# Fitting a nanobody to a Tsukamurella thioesterase surface

The site on this thioesterase domain-containing protein from Tsukamurella poses a problem of mixed chemistry. A largely helical patch sets acidic, basic and aromatic side chains close together, with loops alongside. A binder must cover the nonpolar surface while accommodating the charges around it.

Target sequence: MTFQELVDYNASLPFNRWAGIEVLSADREEVVLRLERRDDLCQNVGGLHAALIAGVLENACGYALAMHPGAGGLVTQMDTQFLRPAQGEAFLAVGRVIKPGSKQSFSEADFFVEVDGARGPRFATARALIVPS

Starting nanobody: QVQLVESGGGLVQAGGSLRLSCVVSGSLFGVTQMGWYRQAPGKQRELVAAITSDGYLRYVDSVKGRFTISKDNAKKTVYLQMNSLKPEDTADYFCNLIIPRGGIRFVWGQGTQVTVSS

Predicted structure:
């Protein structure tokens, strides 16, 4: 999987196009997704909707594994921690592989408010079990 | 197994037209995004056109208005109609699809060469 192939795959997904989920960078070490705030992505108190937060974290976990040769699968379980309100103008989700495997793999992701183009406060995290289908 | 077989490439003068075809064997036709990529010598493979599973059409800016992607479900075939061809369109053209199971995996055809002379 190349960076450009991941960008193209991400753009193929109707939800990801609608939400504006962007693949900013991707290699074997980590995948970085970017999302800009829109009012229709937020819950009633102005932070990102929890379903969107979980969906982006799941993408970051799965995409991180996709950058590993011979690896891949479906996320069958994900544990998500909502640490604080996701308030800001843009957000960065960072995914990485904890352990690749032929029968099961583990990935993790962290979600940050973007501050001055860099990773600001972390507002959510996830760990995912990925199984070949 | 899925197999992709491209045809329709060749030599054409600038301003001319070609129609590329990609026959998809197996059960994955239309299930995921299908598309055309190209690779010129010394360059990375780039997206040219795609049709998503929900019918959304994607084109690289340099081919908008000149190229049209389409499909024929009965023939399990994806087409790329290339009009107003330019020398910079010269490349190997590859049909692809994405396997929906086992993670994110692109499947590529063998490619068909398009050469546009000035």
């Amino acid at each position: 999987m190349t960076f450009q192939e991941l960008v193209d795959y991400n753009a193929s997904l109707p939800f990801n196009r609608w939400a504006g989920i962007e693949v900013l960078s991707a290699d074997r070490e980590e995948v970085v997704l970017r999302l800009e705030r829109r009012d229709d992505l937020c819950q009633n108190v102005g932070g990102l909707h929890a379903a969107l937060i979980a969906g982006v974290l799941e993408n970051a976990c799965g995409y991180a594994l996709a950058m590993h040769p011979g690896a891949g699968g479906l996320v069958t379980q994900m544990d998500t921690q909502f640490l604080r309100p996701a308030q800001g103008e843009a957000f960065l989700a960072v995914g990485r592989v904890i352990k690749p495997g032929s029968k099961q793999s583990f990935s993790e992701a962290d979600f940050f408010v973007e501050v001055d183009g860099a990773r600001g406060p972390r507002f959510a995290t996830a760990r995912a079990l990925i199984v070949p289908s | 197994q899925v197999q992709l077989v491209e045809s329709g490439g060749g030599l054409v003068q600038a301003g001319g037209s070609l129609r590329l075809s990609c026959v998809v064997s197996g059960s994955l036709f239309g299930v995921t995004q299908m598309g055309w990529y190209r690779q010129a010598p010394g360059k990375q493979r780039e997206l040219v056109a795609a049709i998503t599973s929900d019918g959304y059409l994607r084109y690289v800016d340099s081919v908008k208005g000149r190229f049209t992607i389409s499909k024929d479900n009965a023939k399990k075939t994806v087409y790329l109609q290339m009009n107003s061809l330019k020398p910079e369109d010269t490349a190997d053209y590859f049909c692809n699809l994405i396997i929906p199971r086992g993670g994110i995996r692109f499947v590529w055809g063998q490619g068909t060469q398009v050469t546009v002379s000035s």

All structures and binding changes described here are computational predictions rather than experimental observations. Residues are numbered sequentially along each chain, without an antibody numbering scheme. Each candidate is built from, and compared with, the incumbent, meaning the best design so far.

## 1. p.Gly103Pro

After p.Gly103Pro, the binder is predicted to bind tighter. In CDR3, Gly103 only grazes the target's Gly72 and Gly73, whereas proline rests against the target's Gly70. Binder Phe106 also gains target Asp8, while binder Ile104 loses target Tyr63. Proline's ring may help by adding surface and stiffening the loop. This candidate becomes the incumbent.

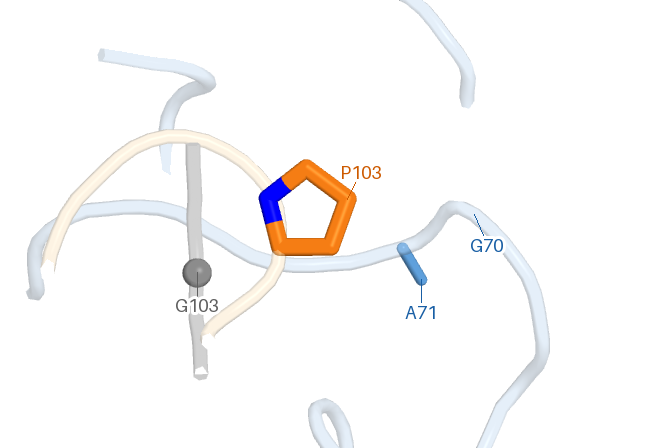
p.Gly103Pro near target Gly70 and Ala71, with the old binder overlaid on the new pose, the old side chain gray, the new one orange and target residues blue. In every panel, a dashed line is a polar contact in that particular model; only those that persist from model to model count as bonds in the text.

## 2. p.Ile104Arg

Set against the incumbent, the p.Ile104Arg variant has far inferior predicted binding. Ile104 in CDR3 lies against the target's Met1 and Tyr9, but with arginine no reliable pose emerges. A long, charged side chain probably suits this nonpolar spot poorly. Isoleucine stays.

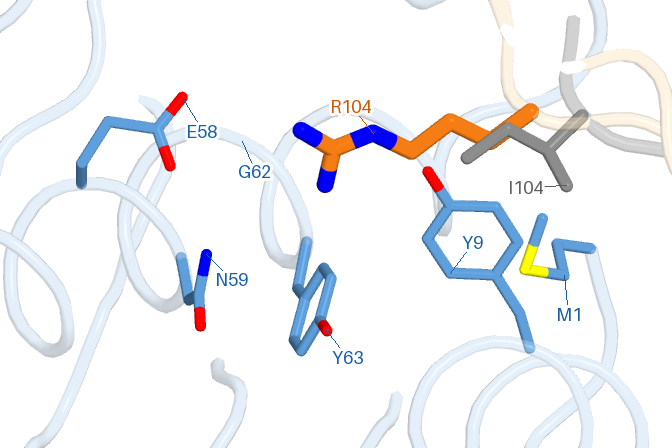
p.Ile104Arg with target Met1, Tyr9, Glu58, Asn59, Gly62 and Tyr63.

## 3. p.Phe106Trp

p.Phe106Trp weakens modeled binding to the target. The CDR3 phenylalanine touches the target's Glu5, Asp8 and Tyr9, while tryptophan keeps only the two acidic residues. The larger ring may be unable to settle into the same space, and the mutation is dropped.

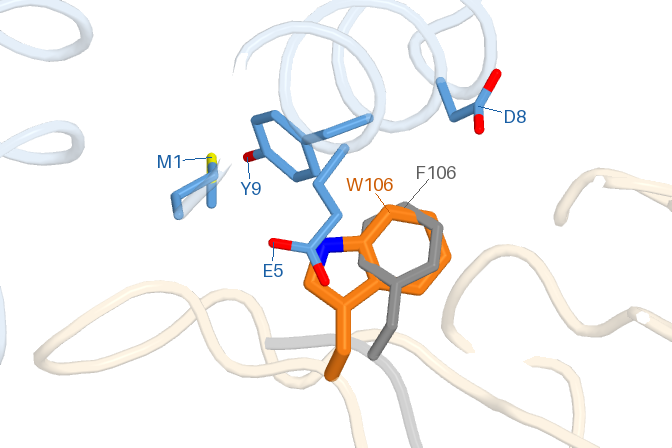
p.Phe106Trp with target Met1, Glu5, Asp8 and Tyr9.

## 4. p.Asp54Glu

p.Asp54Glu in the binder is expected to lower affinity. Either acid at this CDR2 position contacts the target's Pro14 and forms a salt bridge with its Arg17. However, binder Thr52 now loses target Ser12, and binder Phe106 loses target Tyr9. Accommodating the extra methylene may shift the binder, so keeping the charge is not enough. Aspartate remains.

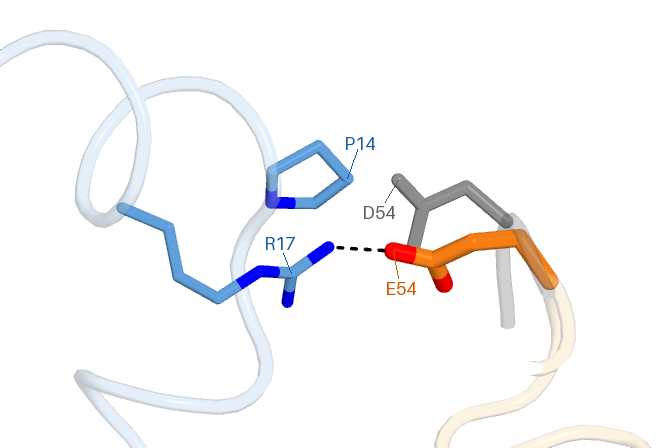
p.Asp54Glu beside target Pro14 and Arg17.

## 5. p.Thr32Val and p.Pro100Asp

The modeled complex suggests that p.Thr32Val and p.Pro100Asp together tighten binding. Neither original residue has a lasting contact with the target. Now Val32 in CDR1 leans on the target's Tyr9, while Asp100 in CDR3 both touches and hydrogen-bonds to it. Binder Arg58 also gains contact with target Ala11, and binder Arg101 gains a backbone hydrogen bond to target Ser133.

Tyrosine offers a nonpolar ring and a polar hydroxyl, so the pair plausibly complements both. Neither mutation is tested alone, and the credit cannot be divided. Both enter the incumbent.

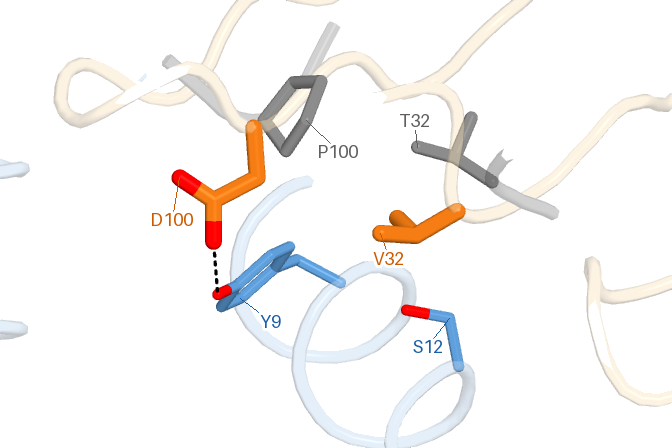
p.Thr32Val and p.Pro100Asp with target Tyr9 and Ser12.

## 6. p.Thr52Tyr

With p.Thr52Tyr, the binder is predicted to bind tighter. Threonine in CDR2 reaches only the target's Ser12, whereas tyrosine spans Ala11, Ser12 and Arg17. Binder Val32 picks up target Ser12 as binder Gln33 lets it go, and binder Arg58 loses both its salt bridge with target Asp8 and its contact with target Ala11. Broader coverage of the helical surface appears to outweigh these losses. Tyr52 is carried forward.

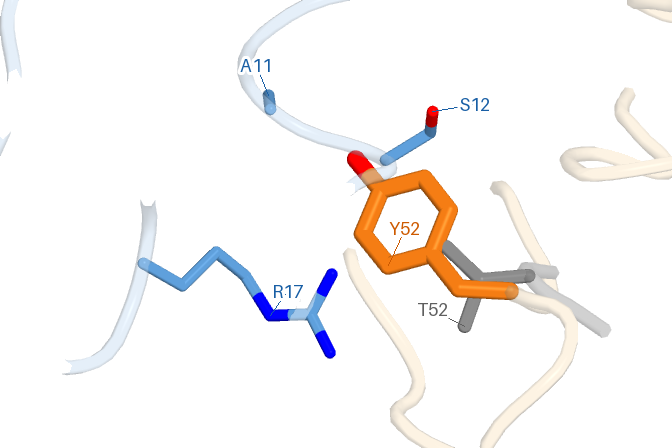
p.Thr52Tyr with target Ala11, Ser12 and Arg17.

## 7. p.Ile104Val

Predicted binding of the p.Ile104Val variant is essentially indistinguishable from the incumbent's. Valine preserves isoleucine's contacts with the target's Met1 and Tyr9. Considered alongside the arginine result, this suggests that nonpolar character matters more here than one extra carbon. With no gain, Ile104 stays.

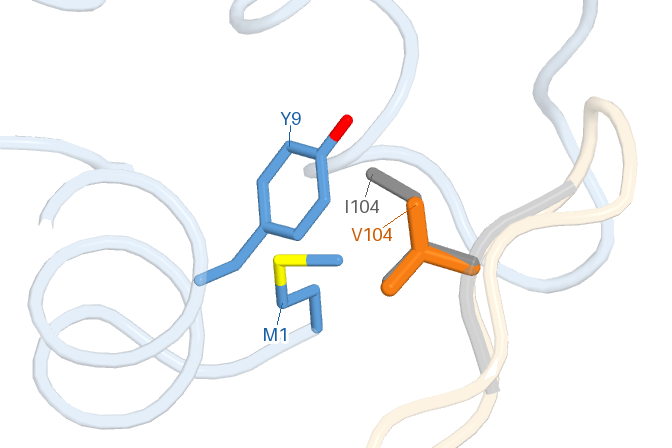
p.Ile104Val beside target Met1 and Tyr9.

## 8. p.Gly102Ala

p.Gly102Ala leaves computed binding about unchanged. Gly102 in CDR3 merely brushes the target's Gly73, Leu74 and Ser133, and alanine makes firmer contact with the first two. There seems to be room for a methyl group but little reward for it, so the incumbent keeps glycine.

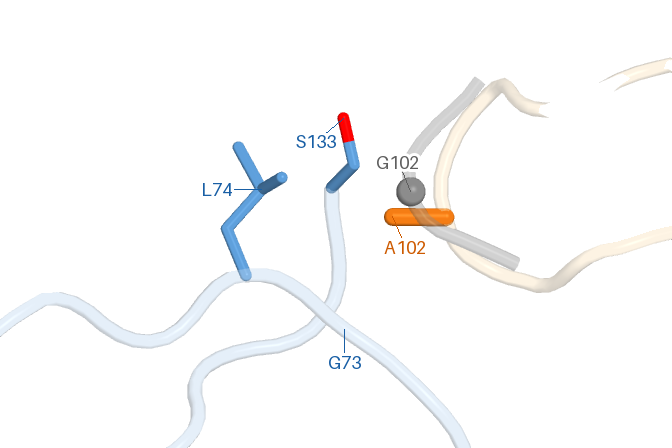
p.Gly102Ala with target Gly73, Leu74 and Ser133.

## 9. p.Gly102Ala and p.Phe106Tyr

Combining p.Gly102Ala with p.Phe106Tyr is expected to lower affinity sharply. Ala102 again meets the target's Gly73 and Leu74, now with a backbone hydrogen bond to its Ser133. Tyr106 keeps phenylalanine's contact with target Glu5 and hydrogen-bonds to that residue's backbone, but loses target Asp8, as does binder Ile98.

Because the alanine alone is neutral, suspicion falls on the tyrosine. Its hydroxyl may pull the ring out of position at a cost that new hydrogen bonds do not repay. Neither mutation is kept.

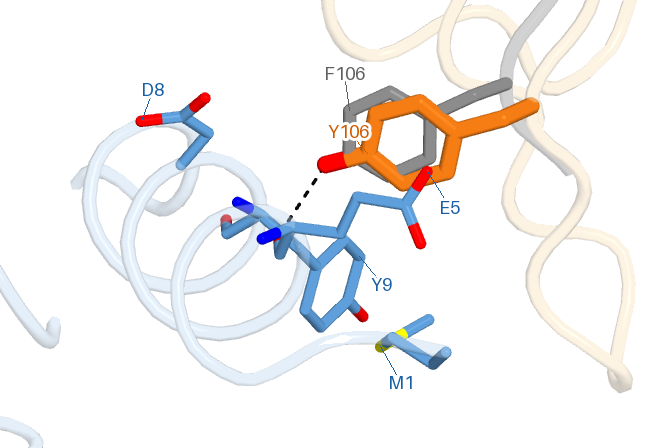
p.Phe106Tyr with target Met1, Glu5, Asp8 and Tyr9.

## 10. p.Tyr52Gly

The modeled complex suggests that p.Tyr52Gly loosens binding. Glycine retains none of tyrosine's contacts with the target's Ala11, Ser12 and Arg17, and binder Val32 loses target Ser12. Binder Gln33 regains that serine, and binder Arg58 recovers its salt bridge with target Asp8, but these apparently cannot replace the missing side chain. Tyr52 stays.

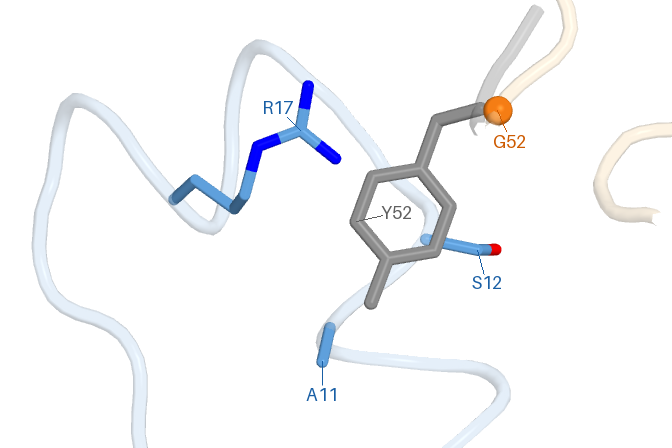
p.Tyr52Gly near target Ala11, Ser12 and Arg17.

## 11. p.Asp54Ser

After p.Asp54Ser, the binder is predicted to bind far more loosely. Aspartate sits against the target's Pro14 and pairs with its Arg17, whereas the uncharged serine yields no trustworthy pose. Together with the glutamate result, this suggests that both negative charge and short reach matter. The incumbent stands.

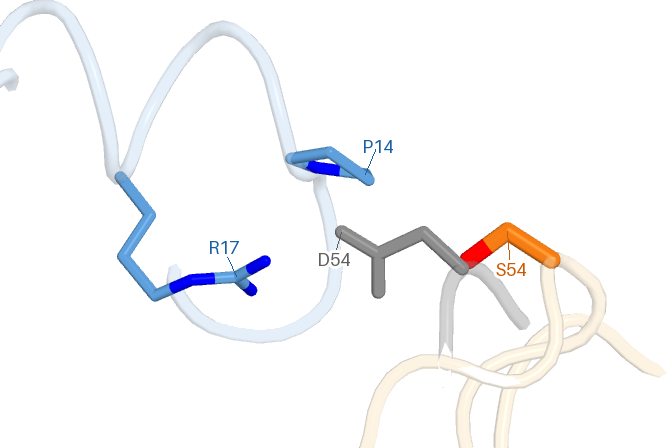
p.Asp54Ser with target Pro14 and Arg17.

## 12. p.Tyr56Arg and p.Phe106Tyr

Against the incumbent, the variant carrying p.Tyr56Arg and p.Phe106Tyr shows far inferior modeled binding. In CDR2, a ring resting on the target's Arg17 gives way to a positive charge close to that arginine. Tyr106 hydrogen-bonds to the backbone of target Glu5 and Tyr9 and still touches Glu5, but again loses target Asp8. Binder Pro103 gains target Gly73.

Charge repulsion is a plausible cost, but Tyr106 also appears in another much weaker candidate, so the arginine's share is uncertain. Both mutations are discarded.

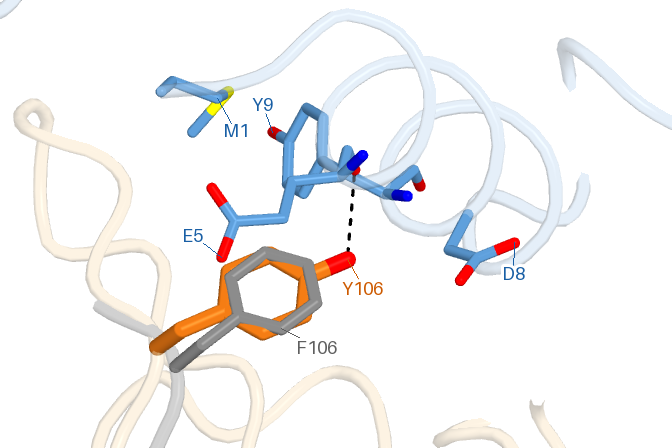
p.Phe106Tyr beside target Met1, Glu5, Asp8 and Tyr9.

## 13. p.Arg58Tyr

p.Arg58Tyr leaves predicted binding much as it is. In the incumbent, this CDR2 arginine only skims the target's Ala11, and tyrosine finds no steady partner. The position seems to contribute little once Tyr52 is present. Arg58 is retained.

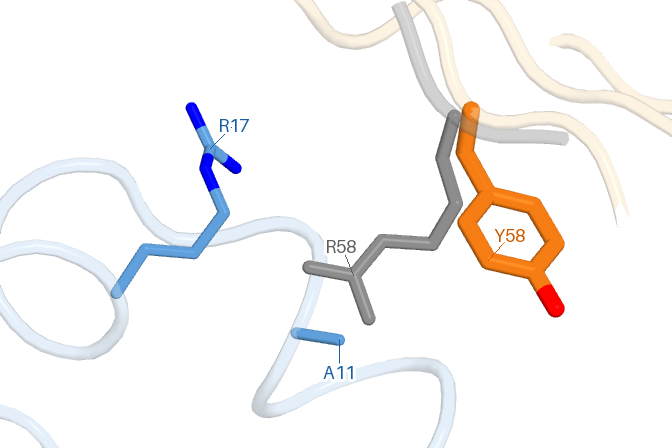
p.Arg58Tyr near target Ala11 and Arg17.

## 14. p.Tyr56Asp

p.Tyr56Asp in the binder is expected to leave affinity intact. Ring contact with the target's Arg17 is exchanged for a salt bridge, and binder Pro103 gains target Gly73. Arginine can pair with either an aromatic ring or a carboxylate, and here the two seem comparable. The incumbent keeps Tyr56.

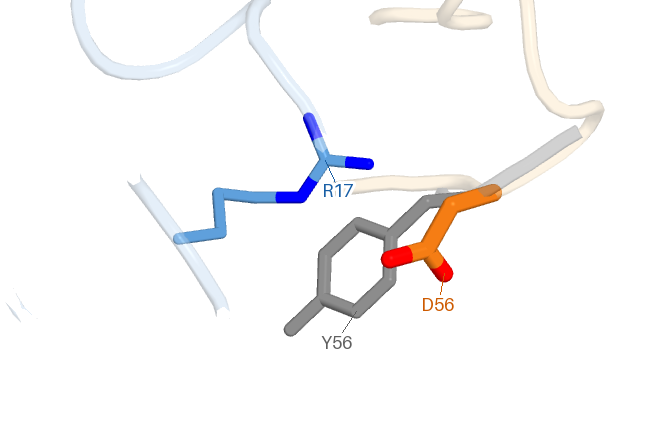
p.Tyr56Asp beside target Arg17.

## 15. p.Arg101Val

The modeled complex suggests that p.Arg101Val does not appreciably change binding. Both residues at this CDR3 position make a backbone hydrogen bond to the target's Ser133, which probably explains why the side chain can be exchanged. Arg101 stays.

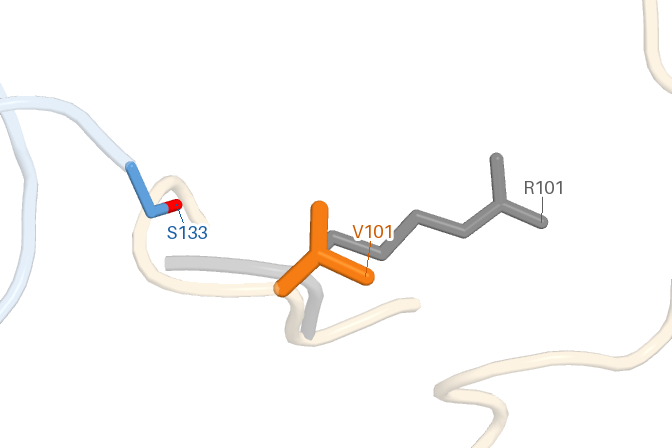
p.Arg101Val beside target Ser133.

## 16. p.Tyr52Phe

After p.Tyr52Phe, the binder is predicted to bind more loosely. Phenylalanine covers the same target residues as tyrosine: Ala11, Ser12 and Arg17. The hydroxyl therefore seems to matter, although the contacts do not reveal why. Tyrosine is kept.

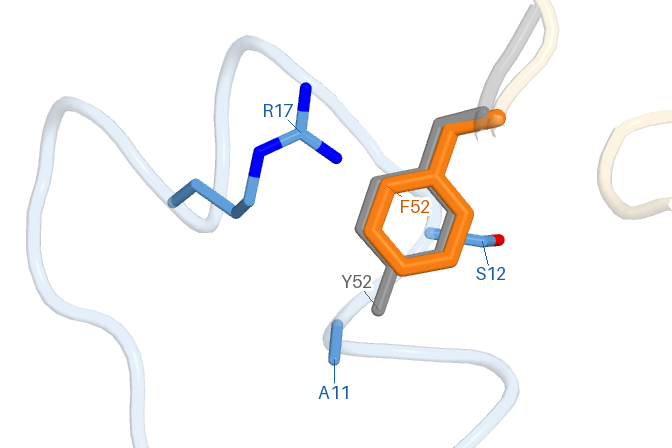
p.Tyr52Phe with target Ala11, Ser12 and Arg17.

## The resulting design

The best design is candidate 6, which carries p.Thr32Val, p.Thr52Tyr, p.Pro100Asp and p.Gly103Pro. Its interface is modeled with confidence, and it is predicted to bind far better than the starting nanobody.

Final sequence: QVQLVESGGGLVQAGGSLRLSCVVSGSLFGVVQMGWYRQAPGKQRELVAAIYSDGYLRYVDSVKGRFTISKDNAKKTVYLQMNSLKPEDTADYFCNLIIDRGPIRFVWGQGTQVTVSS

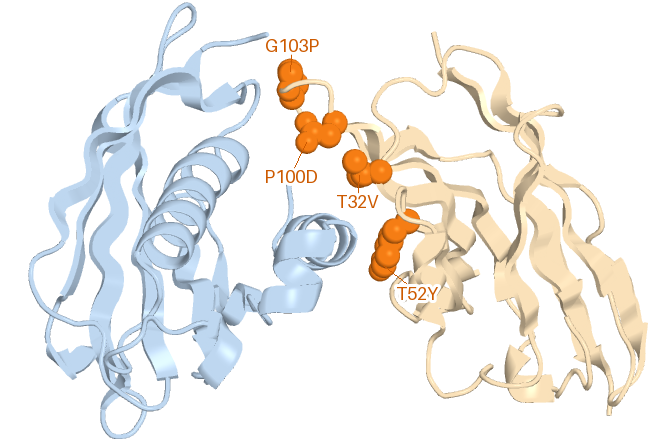
The whole final complex, with the target pale blue, the binder pale orange and side chains that differ from the start shown as orange spheres.

## What this target wants

The predictions favor surrounding the target's Tyr9 with the binder's nonpolar Val32, Ile98 and Ile104, plus Asp100 as a hydrogen-bond partner. Valine also serves at binder position 104. Phenylalanine is preferred at 106, against target Glu5 and Asp8, and proline at 103. Binder framework residue Tyr37 hydrogen-bonds to target Asp8, though its importance is untested.

Around the target's Arg17, the predictions favor tyrosine at binder position 52, aspartate at 54, and either tyrosine or aspartate at 56. Binder positions 58, 101 and 102 tolerate the single mutations tried.

The computed results argue against arginine at binder position 104, lengthening or neutralizing Asp54, and stripping Tyr52 of its hydroxyl or whole side chain. They also disfavor tryptophan at 106 and, on evidence from paired mutations only, tyrosine at 106 and arginine at 56. Close fit appears to matter more on this surface than simply adding a hydrogen bond or salt bridge.